The target is phosphoglycerate mutase from the Terrabacteria group.

Target sequence: MQAIVLIRHAAAEHHINGLTGGWTDSALTEQGCRQAALLAERLHQELNLRPISLYTSDLRRARETAAILGSVCGIEPLATPDLRELNNGLAAGKTEAQAQKLALARTKSFLDWQHYPGAETWRQLYIRSSRFMRELAAQADRGDTLPVLVAHSGSIKTIVAWWIDVDIASLEKLHVSFDISPASITVLRRNKWQESTIERLNDTAHLYAAGMAAPFKI

Starting minibinder: SDEKLVKEILEQMYKFLYAKDKKEAEKIYKKAKKEIKKIPNPKLRKVLMVNFRAAFRLRDSSKKKIEILPDFFEKQLKRRLKEVLKEEKK

Predicted complex (target, then binder):
Amino acid sequence: MQAIVLIRHAAAEHHINGLTGGWTDSALTEQGCRQAALLAERLHQELNLRPISLYTSDLRRARETAAILGSVCGIEPLATPDLRELNNGLAAGKTEAQAQKLALARTKSFLDWQHYPGAETWRQLYIRSSRFMRELAAQADRGDTLPVLVAHSGSIKTIVAWWIDVDIASLEKLHVSFDISPASITVLRRNKWQESTIERLNDTAHLYAAGMAAPFKI
Amino acid sequence: SDEKLVKEILEQMYKFLYAKDKKEAEKIYKKAKKEIKKIPNPKLRKVLMVNFRAAFRLRDSSKKKIEILPDFFEKQLKRRLKEVLKEEKK
């Protein structure tokens, strides 16, 4: 596998109506649709008709982002639960206040902390995401198409960690993160020395040009 | 003739986007899919099917999207059709 493009779904209803993320199956907002259209045009231009394989999380916000992208790029998305966000268990569909009442006590291992009853841990998400990526990489006939994955902030973080070969035992000790914004583009590739590179991380240039980028969180 | 068929299929896209309920929209969508499958040009068939499926998936997301989505899909479909017809010209 020589390159991968990662897309975080555009802005979704749970961001503005006070519901949790995770497996809360909310749709894109109107602004999310506009973000996805800008993203799709930018990606179409960047790819210059290069053949792609389009995969998406089967959560609604991701499927809707992928549908807009697929319309512009001329490809039908393939949906999979393997690209879903962290399962937030019983917190799915709840308000943030309701979810706070469900929160479980933090464990010594942050990686193995089950935040809500029935939720995945970060270790489980990493295992699920890395398994999907190994299966994707093992398919021999992918040399002709560029994989484009529409997913979520948490799942993208775990895929990037997999790409740069960060093992599960090291994740907690690294104490490192990076932001993945709605409708952002992340580009992973091998260089001429076959090193794993992060060519682009959280690229939102298409949103800044349209005055839709979020301010710094500092 | 392909242009006439495409125009008729586009009219079906607008009909299901503005259908009064989900059941009516699904009926229109299923009928249109059968018509698209009959198009002999495989590139034209793919462009129409991809765009029609995308429009259907987005139809029931939000009432606000209904005002944006028809224009977006019309623009994308026209662009794709122009590309397909240009490739097949002499």
């Amino acid at each position: 596998m020589q390159a991968i493009v990662l897309i975080r779904h555009a802005a979704a209803e749970h961001h503005i109506n006070g519901l949790t993320g995770g497996w809360t199956d909310s749709a894109l907002t109107e602004q999310g649709c506009r973000q996805a259209a800008l993203l799709a045009e930018r990606l179409h231009q960047e790819l210059n008709l290069r053949p792609i394989s389009l995969y998406t999380s089967d959560l609604r916000r991701a499927r809707e982002t992928a549908a807009i992208l697929g319309s512009v790029c001329g490809i039908e998305p393939l949906a999979t639960p393997d690209l879903r966000e962290l399962n937030n268990g019983l917190a799915a569909g709840k308000t943030e206040a309701q979810a706070q009442k469900l929160a479980l006590a933090r464990t010594k291992s942050f990686l193995d902390w089950q935040h809500y009853p029935g939720a995945e841990t970060w270790r489980q998400l990493y295992i699920r995401s890395s398994r999907f990526m190994r299966e994707l990489a093992a398919q021999a006939d992918r040399g002709d198409t560029l994989p484009v994955l529409v997913a979520h902030s948490g799942s993208i973080k775990t895929i990037v960690a997999w790409w740069i070969d960060v093992d599960i035992a090291s994740l907690e000790k690294l104490h490192v993160s990076f932001d993945i914004s709605p409708a952002s583009i992340t580009v992973l590739r091998r260089n001429k020395w076959q090193e794993s590179t992060i060519e682009r991380l959280n690229d939102t240039a298409h949103l800044y040009a349209a005055g839709m980028a979020a301010p710094f969180k500092i | 003739s392909d242009e006439k068929l495409v125009k008729e299929i586009l009219e079906q896209m607008y009909k299901f986007l503005y259908a009064k309920d989900k059941k009516e929209a699904e009926k229109i969508y299923k009928k249109a899919k059968k018509e698209i499958k009959k198009i002999p040009n495989p590139k034209l068939r793919k462009v129409l099917m991809v765009n029609f499926r995308a429009a259907f998936r987005l139809r029931d997301s939000s009432k606000k999207k209904i005002e944006i989505l028809p224009d977006f899909f019309e623009k994308q479909l026209k662009r794709r059709l122009k590309e397909v017809l240009k490739e097949e010209k002499k």

All structures and binding outcomes here are computed predictions, with no experiment behind them.

In round 1, the Phe72Leu, Arg79Tyr variant is predicted to bind far less strongly than the starting design, our first running best. Both positions lie on binder helix 4, where Phe72 rests against target Ala37, Ile68 and Val72, and Arg79 forms a salt bridge with target Glu41. The variant cannot be placed reliably on the target. Leucine may underfill the hydrophobic patch, and tyrosine lacks the charge, but the two effects cannot be separated.

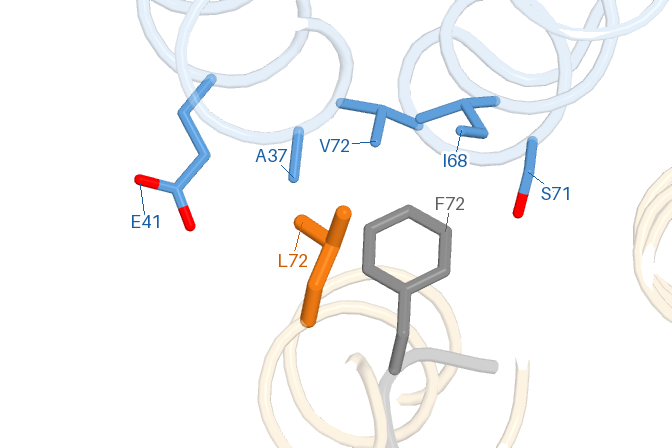
Phe72Leu near target Ala37, Ile68 and Val72, with the old side chain gray, the new one orange and target residues blue. In every panel, a dashed line is a polar contact in that particular model; only those that persist from model to model count as bonds in the text.

Round 2 evaluates Arg53His with Phe73Tyr, and predicted binding is far weaker than for the running best. Arg53, on helix 3, only grazes target Glu76, while Phe73, on helix 4, lies against target Ser71. No dependable bound arrangement emerges, and these modest contacts do not explain so large a loss.

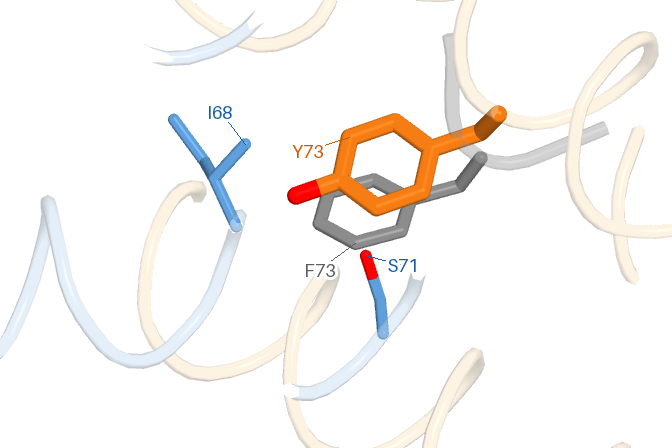
Phe73Tyr with target Ile68 and Ser71.

Upon Leu58Asp in round 3, the complex is expected to form less readily. Leu58, on helix 3, sits against target Glu64 and Ile68. The new contacts are uncertain, but aspartate would remove hydrophobic surface and bring a negative charge close to that glutamate.

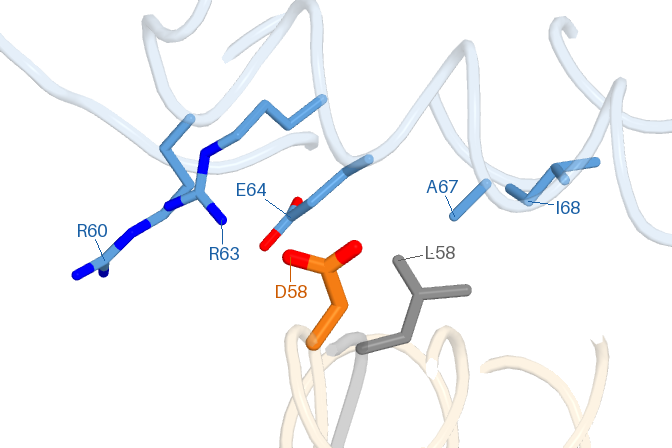
Leu58Asp, overlaid on the earlier pose, with target Glu64, Ala67 and Ile68.

In round 4, the Leu58Lys variant is predicted to bind far less strongly. Lysine could in principle pair with target Glu64, yet no convincing placement is found. Since both charges do worse than leucine, this position probably needs a nonpolar side chain against target Ile68.

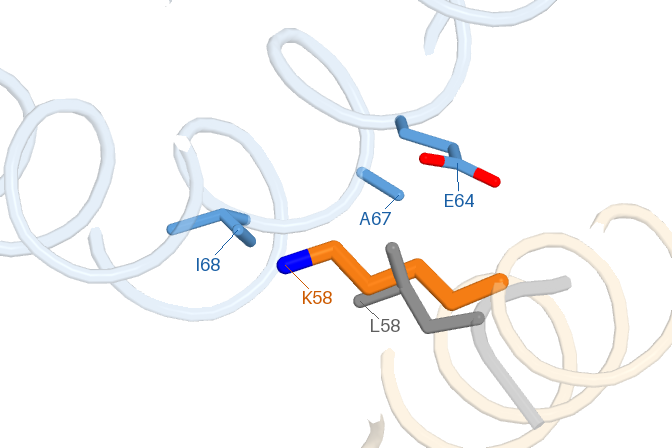
Leu58Lys, overlaid on the earlier pose, with target Glu64, Ala67 and Ile68.

Round 5 tests Gln76Gly with Arg80Leu, both on helix 4, and computed binding is weaker. Gln76 hydrogen bonds to target Glu41 and touches Val72, while Arg80 skims the target from Ser71 to Gly74. The variant's position is unresolved. Glycine removes the glutamine side chain and may loosen the helix, though either substitution could be responsible.

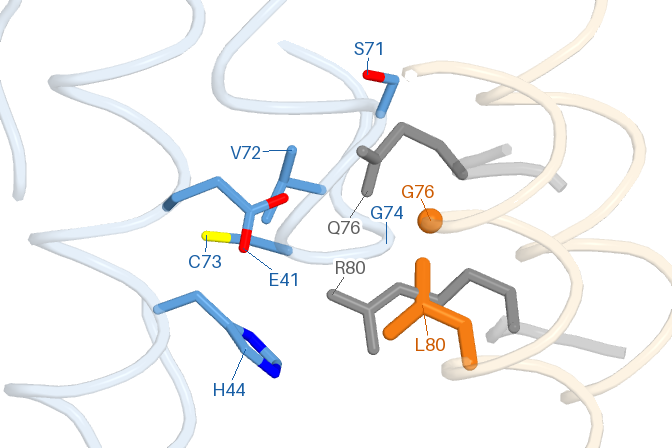
Gln76Gly and Arg80Leu with target Glu41, Val72 and Gly74.

With Gln76Arg and Arg79Lys in round 6, the complex is predicted to form less readily. Both original residues engage target Glu41, and the replacements yield no trustworthy binding geometry. Offering this glutamate more positive charge is apparently not enough.

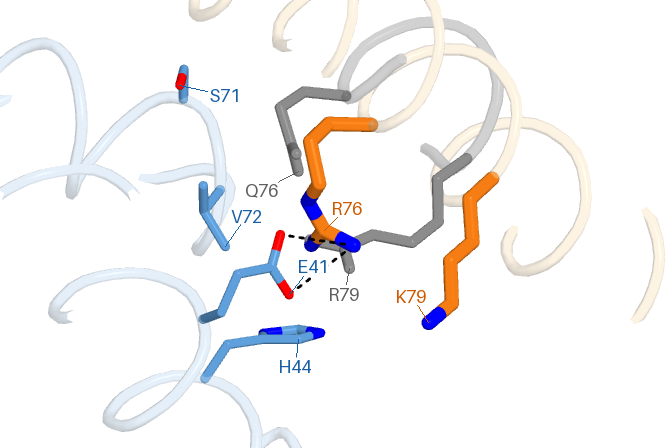
Gln76Arg and Arg79Lys with target Glu41, His44 and Val72.

In round 7, the Met13Tyr, Ala54Asn variant is expected to bind more strongly, and it becomes the running best. Position 13, on helix 1, has no consistent target contact before or after. On helix 3, Ala54 touches only target Ala67, whereas Asn54 also reaches target Gly70 and hydrogen bonds to the backbone of Gly70 and Ile75. Binder Asn51 loses its bond to target Ser71. An amide can both donate and accept hydrogen bonds, which suits exposed backbone, so Asn54 is a plausible contributor, although it is not tested alone.

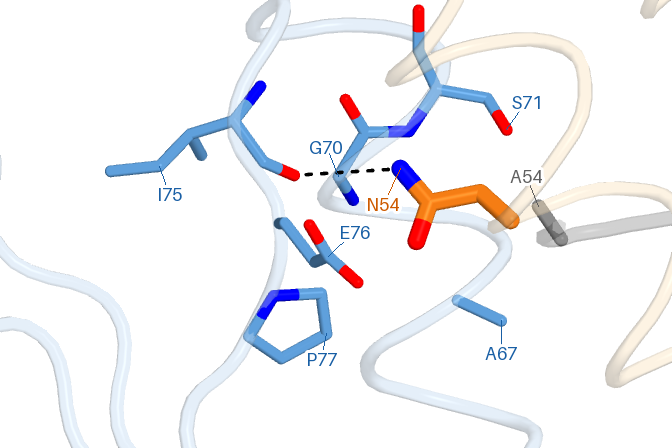
Ala54Asn with target Ala67, Gly70 and Ile75.

Round 8 evaluates Asn51Asp with Ile68Val, and this binder is predicted to bind about as strongly as the running best. Position 51, on helix 3, only brushes target Ser71 either way. On helix 4, the smaller valine keeps contact with target Glu30 but loses Arg34. Binder Lys75 takes over from Arg79 in the salt bridge to target Glu41. The changes may offset each other, and neither substitution is kept.

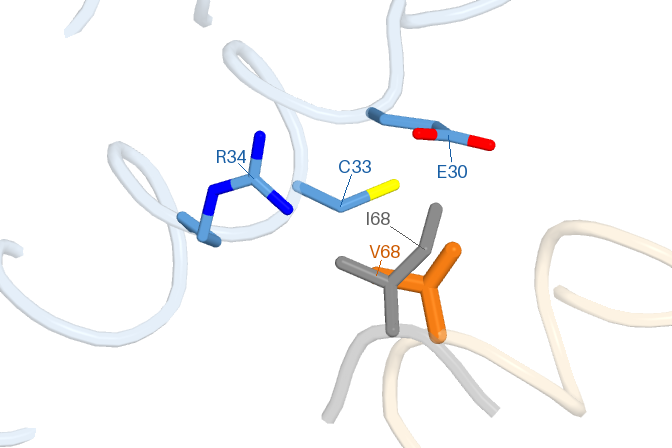
Binder Ile68Val with target Glu30, Cys33 and Arg34.

Upon Gln76Arg alone in round 9, the modelled complex forms far less readily. Arginine still touches target Val72 and replaces the hydrogen bond to target Glu41 with a salt bridge. These contacts look favorable and do not explain the loss: an added ion pair does not guarantee a better interface.

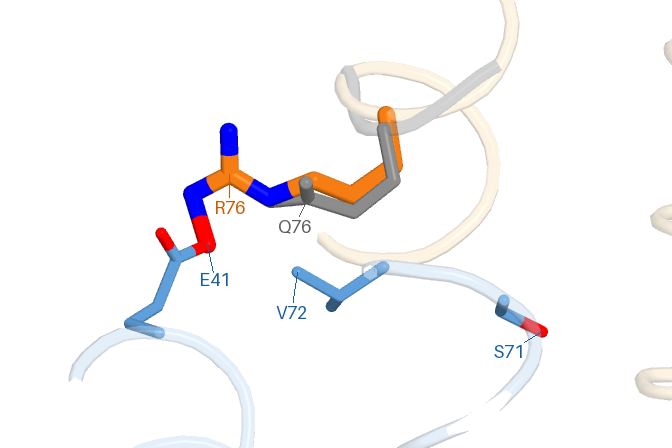
Gln76Arg with target Glu41, Ser71 and Val72.

In round 10, the Asn54Asp, Ile68Arg, Arg80Ala variant is predicted to bind far less strongly, and its placement is uncertain. Aspartate's side chain cannot donate hydrogen bonds to the target backbone as that of Asn54 can. Binder Ile68 lies against target Glu30 and Arg34, and the latter could repel an arginine. Alanine gives up the light contacts of Arg80 around target Gly74. Any of the three might matter.

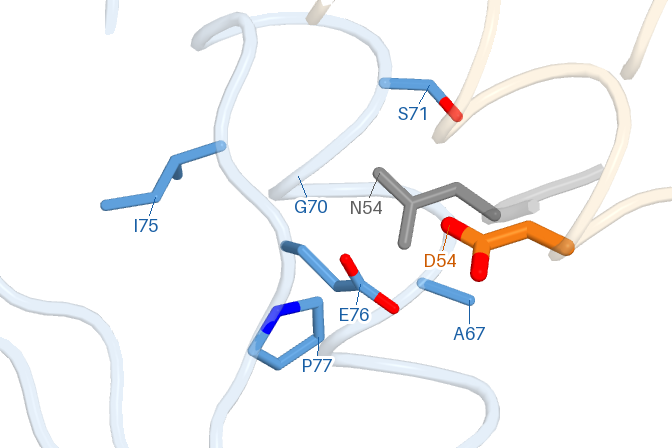
Asn54Asp, overlaid on the earlier pose, with target Ala67, Gly70 and Ile75.

Round 11 tests Phe73Leu. Predicted binding is stronger, and the substitution joins the running best. Leucine hardly reaches target Ser71, where the ring rested, but binder Asn51 now bonds to that serine's backbone. Binder Arg53 and Leu58 gain contacts with target Glu76 and Ala67, respectively. The smaller side chain may let helix 3 settle closer, outweighing losses that include the salt bridge from Arg79 to target Glu41. That reading also fits the poor result with the larger tyrosine in round 2.

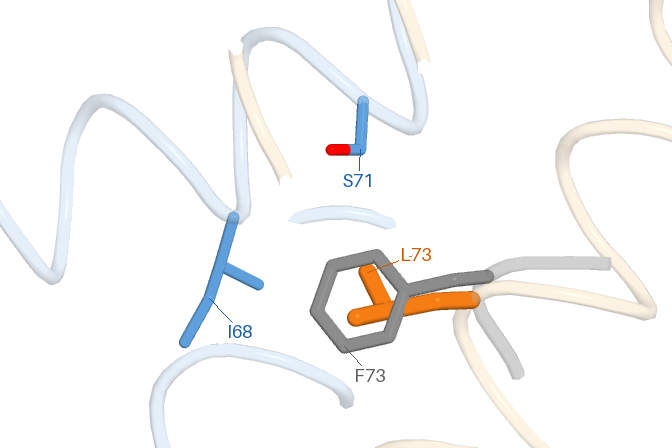
Phe73Leu with target Ile68 and Ser71.

Upon Arg80Leu in round 12, the complex is expected to form far less readily. In the running best, Arg80 leans on target Gly74, whereas leucine finds no lasting partner. Binder Asn51 also loses its bond to the target Ser71 backbone, and Asn54 its packing against target Gly70. The long polar side chain may help hold this end of the interface in register.

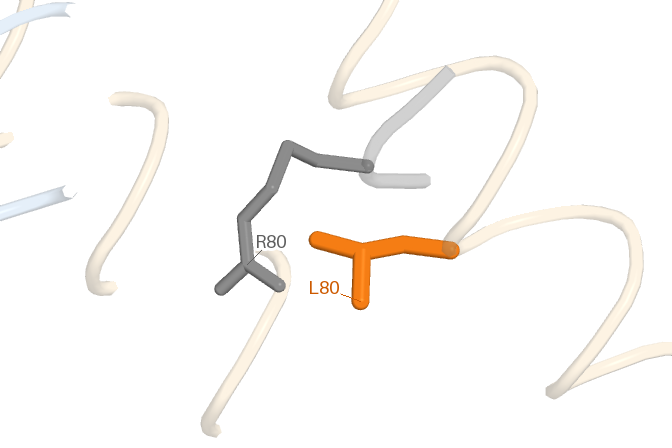
Arg80Leu, with the old binder overlaid on the new pose and no target residue near enough to draw.

In round 13, the Gln76Ile, Arg79Val variant is predicted to bind far less strongly. Gln76 touches target Val72, and Arg79 by now hydrogen bonds to target His44 and the Val72 backbone. The variant has no reliable docked position. Valine cannot make those bonds, and two beta-branched residues may also destabilize the helix.

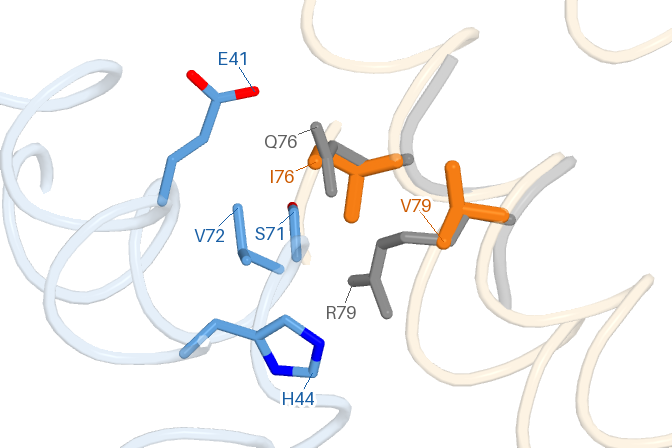
Gln76Ile and Arg79Val, overlaid on the earlier pose, with target Glu41, His44 and Val72.

Round 14 evaluates Gln76Arg in the design carrying Leu73, and computed binding is far weaker. Where glutamine simply touches target Val72, arginine adds a salt bridge to target Glu41 and hydrogen bonds to His44 and the Val72 backbone. However, binder Arg79 loses its bond to target His44, and Asn51 its bond to target Ser71. The neighboring arginines may compete, but round 9 shows a large drop without those losses, so the cause remains unclear.

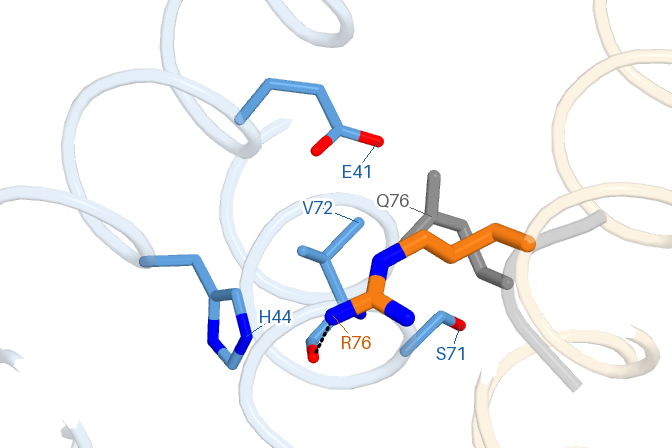
Gln76Arg with target Glu41, His44 and Val72.

With Ser62Asn, Lys65Val and Ile68Val in round 15, the complex is predicted to form far more readily, and all three are carried forward. Ser62, in the loop between helices 3 and 4, has no stable contact, whereas Asn62 touches target Ala27 and hydrogen bonds to target Glu64 and the Leu28 backbone. On helix 4, Val65 gives up the lysine's bond to that same backbone and nestles against target Cys33 and Ile68. Binder position 68 now meets target Cys33 and Arg34 as well as Glu30, and binder Lys64 gains a salt bridge to target Glu13.

Asparagine seems to take over the polar role of Lys65 while valine supplies hydrophobic contact. No single substitution can be credited, and Ile68Val also belongs to the neutral pair in round 8.

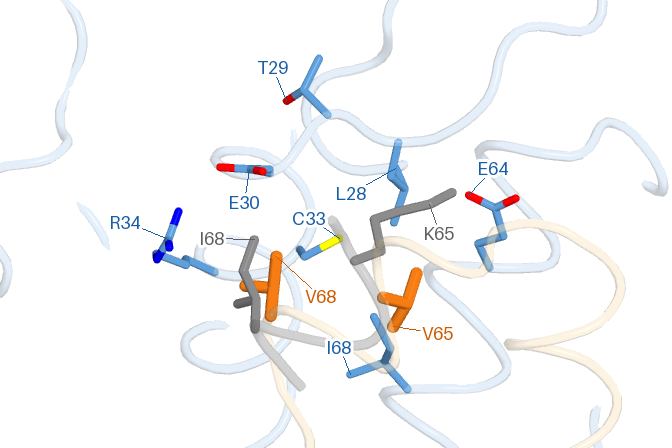
Binder Lys65Val and Ile68Val with target Leu28, Glu30, Cys33, Arg34 and Ile68.

In round 16, the Ser61Ile variant is expected to bind far less strongly. Ser61, at the end of helix 3, hydrogen bonds to target Glu64 and, through its backbone, to target Arg60. Isoleucine touches both, along with target Arg63, but makes neither bond. A small hydroxyl probably suits this charged patch better than hydrophobic bulk.

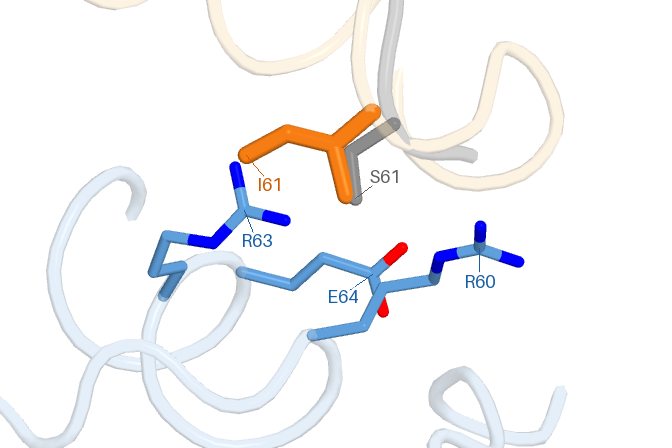
Ser61Ile with target Arg60, Arg63 and Glu64.

The best design overall comes from round 15 and is predicted to bind far more strongly than the start. It carries Met13Tyr, Ala54Asn, Ser62Asn, Lys65Val, Ile68Val and Phe73Leu.

Final sequence: SDEKLVKEILEQYYKFLYAKDKKEAEKIYKKAKKEIKKIPNPKLRKVLMVNFRNAFRLRDSNKKVIEVLPDFLEKQLKRRLKEVLKEEKK

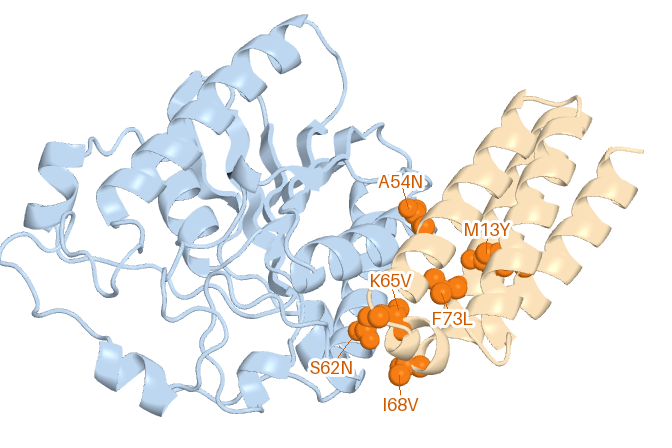
The final complex, with the target pale blue, the binder pale orange and side chains that differ from the start as orange spheres.

For this target, the predictions favor a nonpolar center on binder helices 3 and 4. Leu58, Val65, Val68, Leu69 and Phe72 together cover target Cys33, Ala37, Ala67, Ile68 and Val72, and leucine is preferred to an aromatic ring at binder position 73. Around that center they favor small, neutral hydrogen-bonding residues: Asn51, Asn54 and Asn62 for the target backbone, and Ser61 for target Glu64. At the rim, binder Arg53 and Arg57 pair with target Glu76, Lys64 with target Glu13, and Lys75 with target Glu41, while Gln76, Arg79 and Arg80 are best retained.

The clearest things to avoid in the binder, by these predictions, are a charge at 58, hydrophobic bulk at 61, arginine at 76 and leucine at 80. Shrinking Phe72, replacing Arg79 and putting aspartate at 54 also look unfavorable, though each is seen only alongside other substitutions.